How does a binder hold a surface where oily side chains lie among charged ones? It has to cover the former without stranding the latter away from water. That is the problem posed by this site on a DUF7768 domain-containing protein from Thalassospira. All structures and effects here come from a model's predictions, not from measurement.

The target: MNCIILETPYMYRHDDPCERLLGQLRNITYGRLAMNDCVVNHGESPYGSHLLLTQPFVLNDDEPRERELGINAGFQWHDRADYSVFYVDLGISSGMERGISNVEQKGVAAIRRNLPGWENACNETPRETLTRLGLYTDVELDAILTFSVEVNPAAALAGFK

The starting minibinder, three helices that serve as our first baseline: MSRRERRRRRREEVLREIIREFAEFSREVVSRPSGSNEEVLRRILRELEDAASYAIIAVLIYPRPIDLALREARAKIEELRRRLEEG

The predicted pose of the binder on its target:
């Protein structure tokens, strides 16, 4: 069984906090399903540092110093893996670009893959993809809409002073 | 009701509670008097959004005790409240 580095997107950039959260959820879900694909369909032992090191109490990827620590920590595993696998249905993120550069620099083999069922995801919003695949309930997805309305940091900054 | 259904309902209940508690704290921050240190308030509001996002994702994604997720969210809100009172 090969030990491999899994590369998928993690951060989702958007001006709207609801869309940022939906995009983040979509990206993490995609990464976990890609990890399943590695184990189940390819007989691989996957390591996804961007899914491990970004968990609560580990590193905060939104903090630039901690993001850099996480990226560099993950790159140490490229020296030990049999190869890296890049799942590309959602495009190539800036983090994945750094991963590609590191494997090229180190001469580590890289494989591009597509995840079955995600063929149309690049043409959908995160909400549309998550809904179509049926991985979360409508109540769970609507909680993210409620978060954007109820927590409302932008309104606080706009003049409820 | 099946075990799967009970687990799903508990998760939805905890998710709603986490959102409600972050929303209540957001209203607490917004109610601060005019003339408070605006830079401190902006930092707290950005951290509030990040903390709420992490809590929501944690409930939906990570296989951990649901009651622990709620306790962690509450602990984070108390941390932010302490910083709000200091600023």
């Amino acid at each position: 069984m090969n030990c491999i580095i899994l590369e998928t997107p993690y951060m989702y950039r958007h001006d709207d906090p609801c869309e940022r959260l939906l995009g983040q959820l979509r990206n993490i879900t995609y990464g976990r399903l890609a990890m399943n694909d590695c184990v189940v369909n390819h007989g691989e032992s996957p390591y996804g540092s961007h899914l491990l090191l970004t968990q609560p109490f580990v590193l905060n990827d939104d903090e630039p110093r901690e993001r850099e620590l996480g990226i560099n920590a993950g790159f140490q595993w490229h020296d030990r893996a049999d190869y890296s696998v890049f799942y590309v249905d959602l495009g190539i993120s800036s983090g994945m670009e750094r991963g590609i550069s590191n494997v090229e620099q180190k001469g580590v083999a890289a494989i591009r893959r597509n995840l079955p069922g995600w063929e149309n995801a690049c043409n959908e919003t995160p909400r549309e993809t998550l809904t179509r695949l049926g991985l979360y309930t409508d109540v769970e997805l609507d909680a993210i809409l409620t978060f954007s309305v109820e927590v409302n940091p932008a309104a606080a900054l706009a003049g409820f002073k | 009701m099946s075990r799967r259904e009970r687990r799903r309902r508990r998760r939805e209940e905890v998710l709603r509670e986490i959102i409600r508690e972050f929303a209540e704290f957001s209203r607490e921050v917004v109610s601060r008097p005019s003339g408070s240190n605006e830079e401190v308030l902006r930092r707290i509001l950005r951290e509030l959004e990040d903390a709420a996002s992490y809590a929501i994702i944690a409930v939906l994604i990570y296989p951990r005790p649901i009651d622990l997720a709620l306790r962690e969210a509450r602990a984070k809100i108390e941390e932010l409240r302490r910083r709000l009172e200091e600023g």

What does R46I/I61T/Y62H/P65F do to the binder? It gives a predicted gain and becomes the baseline. F65 packs against the target's P56 and F57, where proline made no lasting contact. T61 gives up target L25 but hydrogen-bonds to R32 through its backbone, H62 keeps tyrosine's partners, and I46 has no steady partner. The added aromatic packing may help, though no change is tested alone.

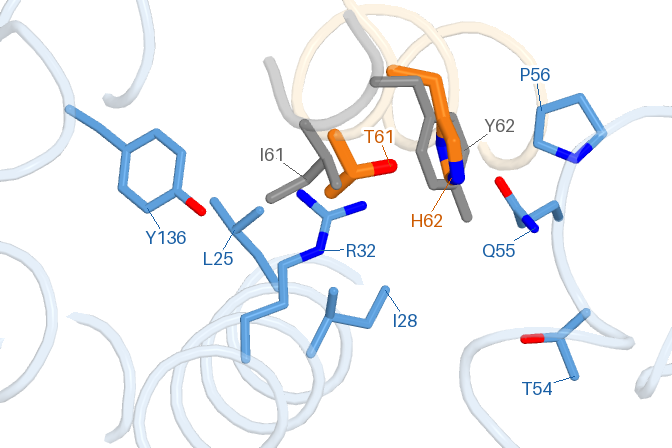
I61T and Y62H near target I28, R32, Q55 and P56, with old side chains gray, new ones orange and target residues blue. Throughout, dashed lines are the polar contacts of just the one model drawn; some don't hold up in repeat predictions, and the text doesn't count them.

How does A23R/I57V compare? It is predicted to impair binding, so the baseline stands. Arginine rests against the target's E150, as alanine did. Valine, a carbon shorter, only grazes the target where isoleucine packed against L21, Q24 and L25, probably leaving that patch poorly covered.

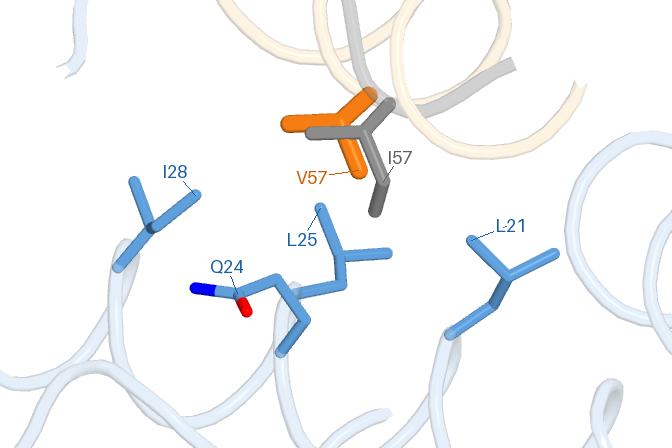
I57V beside target L21, Q24, L25 and I28.

What about two aromatics, I56W/I57Y? The result is a large predicted loss. W56 reaches more target residues but leaves F147, while Y57 hydrogen-bonds to the target's Y10 and leaves L21 and L25. The rings may be too bulky to preserve the isoleucines' fit.

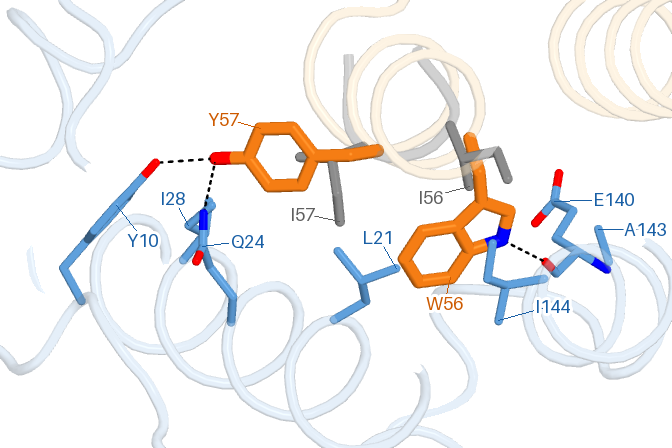
I56W and I57Y among target Y10, L21, Q24, I28 and I144.

And if E38Q/E72L removes two negative charges? This design is less likely to bind, by the model, and is dropped. Position 38 still touches the target's F160 and position 72 its F57, so the contacts do not explain the loss.

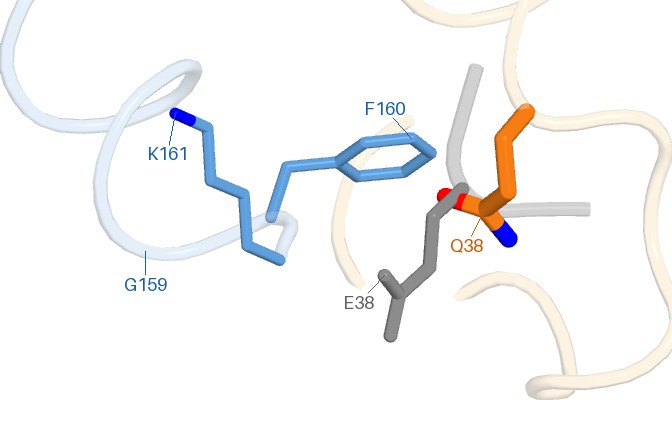
E38Q next to target F160.

Where does I19V/L68S lead? To a predicted gain and a new baseline. V19 keeps the target's T146 and F147, and S68 still meets its F57. Elsewhere, binder R27 regains a salt bridge with target E150, and binder L48 packs on target V151. Smaller side chains may let the helices settle better.

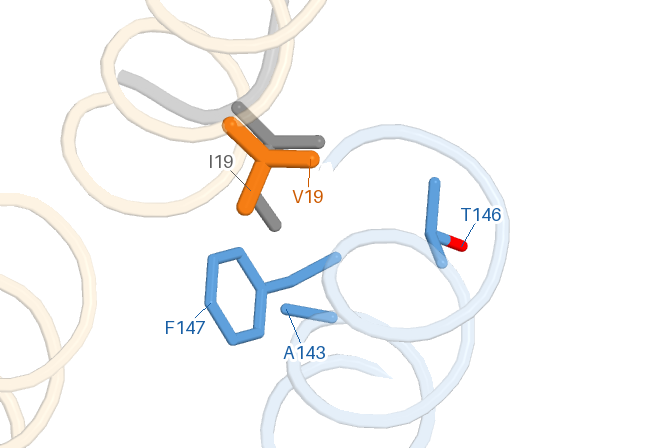
I19V facing target A143, T146 and F147.

What follows from A23S/R42Y/F65V/S68L? A predicted loss, leaving the baseline in place. S23 adds a hydrogen bond to the target's E150, Y42 adds packing on its P153, and L68 stays on its F57. V65, however, loses F57. That lost contact could be the cost, as could undoing the last round's serine.

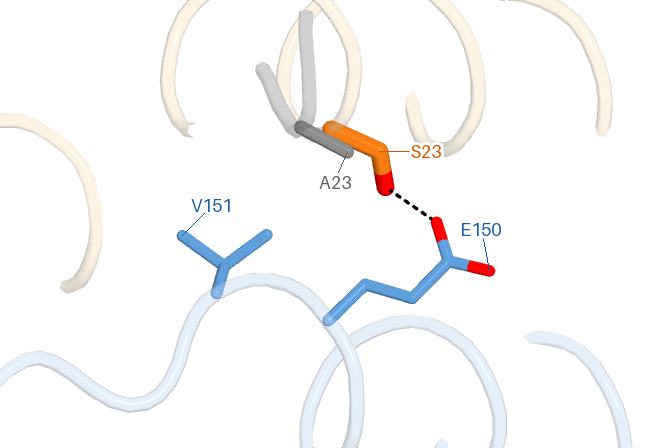
A23S beside target E150 and V151.

Does rearranging charges with E49H/D50E/S53K matter? Predicted binding is essentially unchanged, and the baseline stays. H49 trades a salt bridge with the target's R20 for a hydrogen bond to the backbone of its V151. K53 pairs with target D62 but sits near the positive R20, while E50 brings a like charge near D62. These effects may cancel.

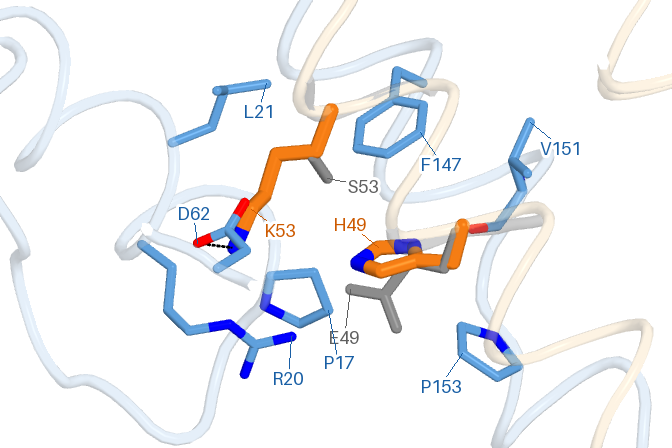
E49H and S53K with target R20, L21, D62 and V151.

What happens with E12A/S68E? The prediction holds level, so neither is kept. Alanine gives up a hydrogen bond to the target's T137 and some packing, but also removes a negative charge beside its E140, perhaps an even trade. E68 touches target F57 as serine did.

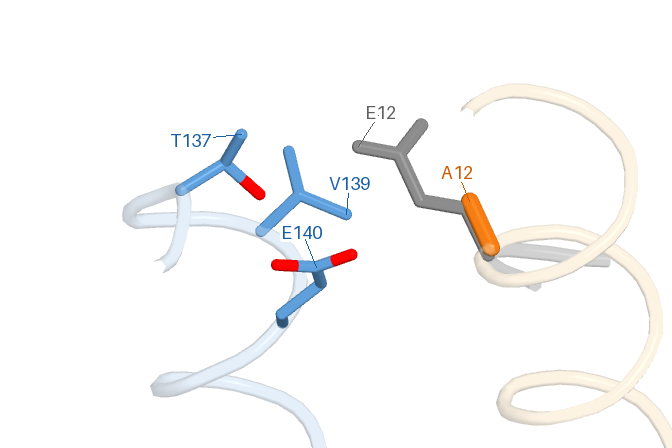
E12A opposite target T137, V139 and E140.

Now, what of A52G/Y54V/E72G? It brings a large predicted gain and becomes the baseline. All three touch less: G52 scarcely meets the target's F147, V54 only brushes its N60 and D62, and G72 leaves its F57. Meanwhile binder F22 gains F147, and binder L45 and I46 gain target P153. Removing bulk may allow closer seating, but the credit cannot be divided.

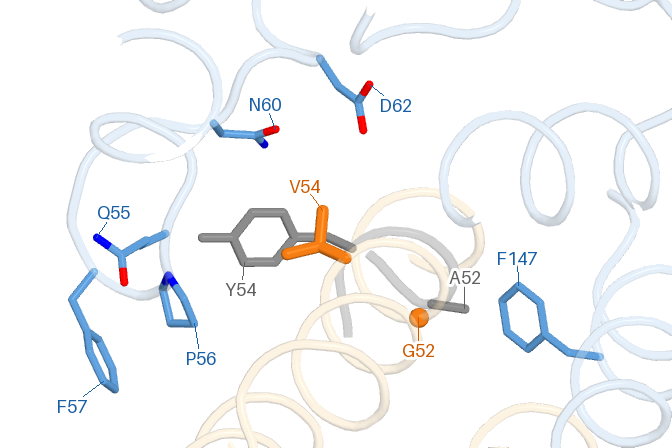
Y54V and A52G with target N60, D62 and F147.

How does R11E/A23T/L45K fare? It is much less likely to bind, by the model, and is discarded. E11 turns a salt bridge with the target's E140 into a meeting of like charges. K45 abandons the target's nonpolar P153 and L157 for A156, while T23 stays against its E150. Repulsion and lost packing are both plausible causes.

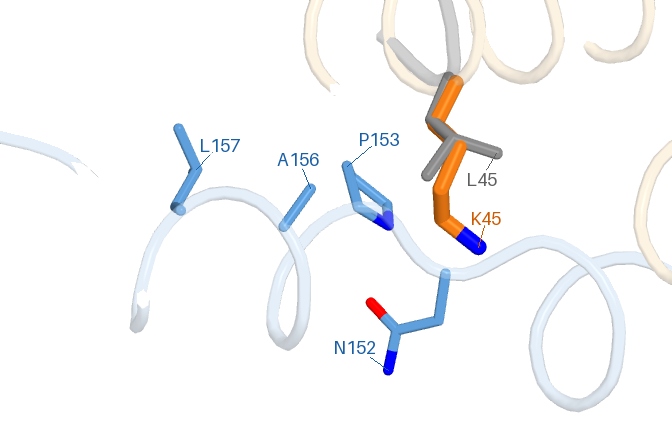
L45K near target P153, A156 and L157.

What about the conservative pair R11K/I46V? There is no appreciable predicted change, and the baseline remains. Lysine keeps the salt bridge to the target's E140 and valine keeps its P153, which suggests that either positive side chain serves at position 11.

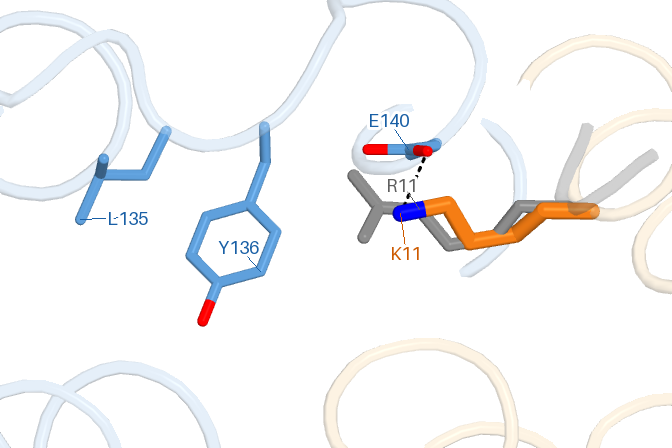
R11K beside target E140.

What does S53G/L60R do? It is predicted to impair binding severely and is set aside. R60 gains a salt bridge to the target's E140 and a hydrogen bond to the backbone of its L135, but loses leucine's packing on L25 and I144. G53 nearly lets go of target L21. The polar bonds apparently cannot repay the lost nonpolar contact.

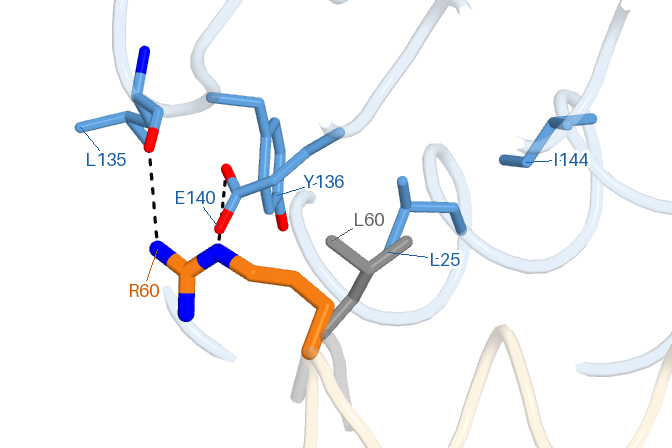
L60R among target L25, L135, Y136, E140 and I144.

And L15W/S26A/L48I/S68A? This is a large predicted loss, and the baseline holds. The model cannot place the binder reliably, so there are no new contacts to read. Tryptophan might crowd the target's E140, where L15 packed, but binder L48's fit against target V151 could also be upset.

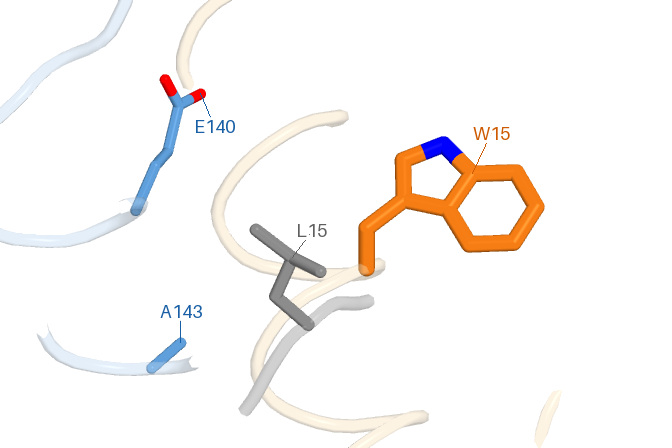
L15W near target E140 and A143, with the variant laid onto the earlier design's pose.

What comes of R11Y/F22L/D50N/I57E? Binding is predicted to be impaired, so none is adopted. Y11 reduces the salt bridge with the target's E140 to a hydrogen bond, and E57 leaves the target's L21 and L25 while bonding to its Y10. These exchanges may outweigh N50 removing a like charge near target D62. L22 retains target F147.

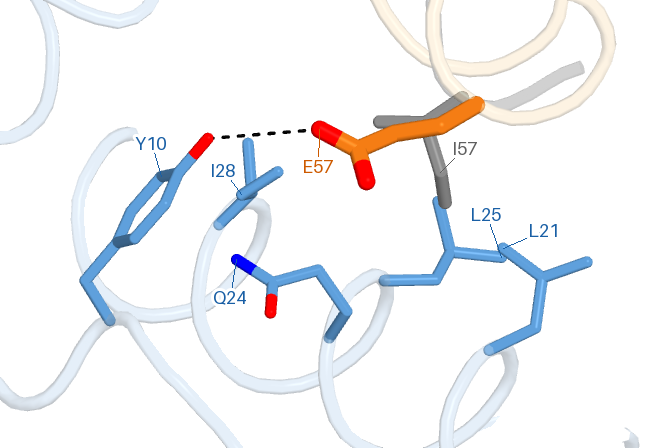
I57E with target Y10, L21, Q24, L25 and I28.

How does S53R/F65W turn out? Predicted binding stays about the same, as does the baseline. R53 keeps the target's L21 and adds a salt bridge to its D62, while W65 keeps its F57 but loses P56. As with lysine earlier, that bridge comes with no net benefit.

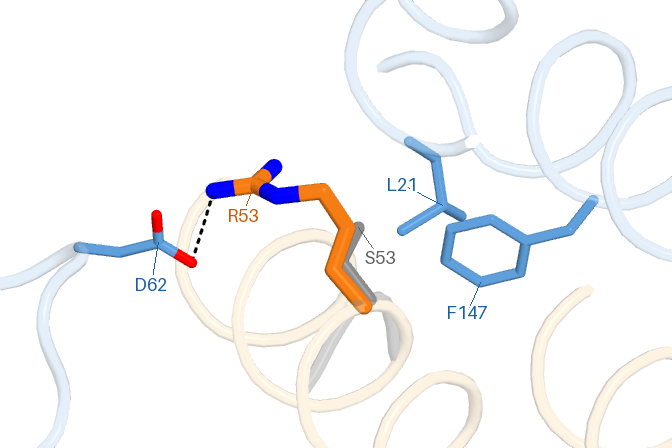
S53R near target L21, D62 and F147.

The best design overall carries I19V/R46I/A52G/Y54V/I61T/Y62H/P65F/L68S/E72G. It shows a large predicted gain over the start, with a confidently modelled interface.

Its sequence: MSRRERRRRRREEVLREIVREFAEFSREVVSRPSGSNEEVLRRILIELEDAGSVAIIAVLTHPRFIDSALRGARAKIEELRRRLEEG

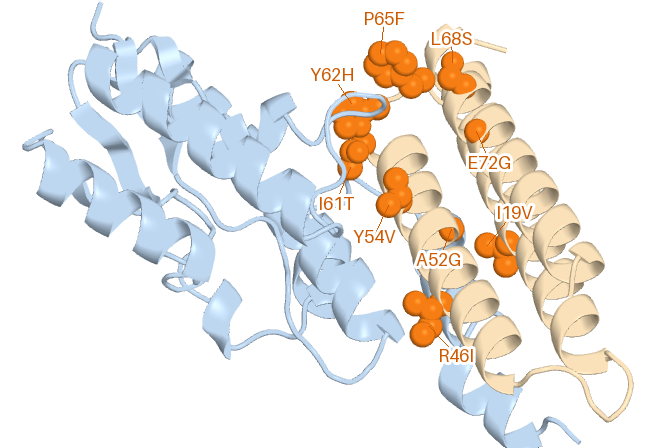
The final complex, target pale blue and binder pale orange, with side chains that differ from the start as orange spheres.

So what does this target want? Every round combined changes, so single positions remain inferences. The predictions favor medium-sized aliphatic side chains along the binder's second helix: L45 on target P153 and L157, I56 on F147, I57 on L21 and L25, and L60 on L25 and I144. They also favor a positive residue at binder position 11 facing target E140, an aromatic at 65 against target F57, and small residues at 19, 52, 54 and 72, taken as groups with their companion changes.

They weigh against charges at binder positions 45, 57 and 60, large rings at 56 and 57 and perhaps 15, and shortening I57. Above all, they discourage giving up snug nonpolar packing for an extra hydrogen bond or salt bridge.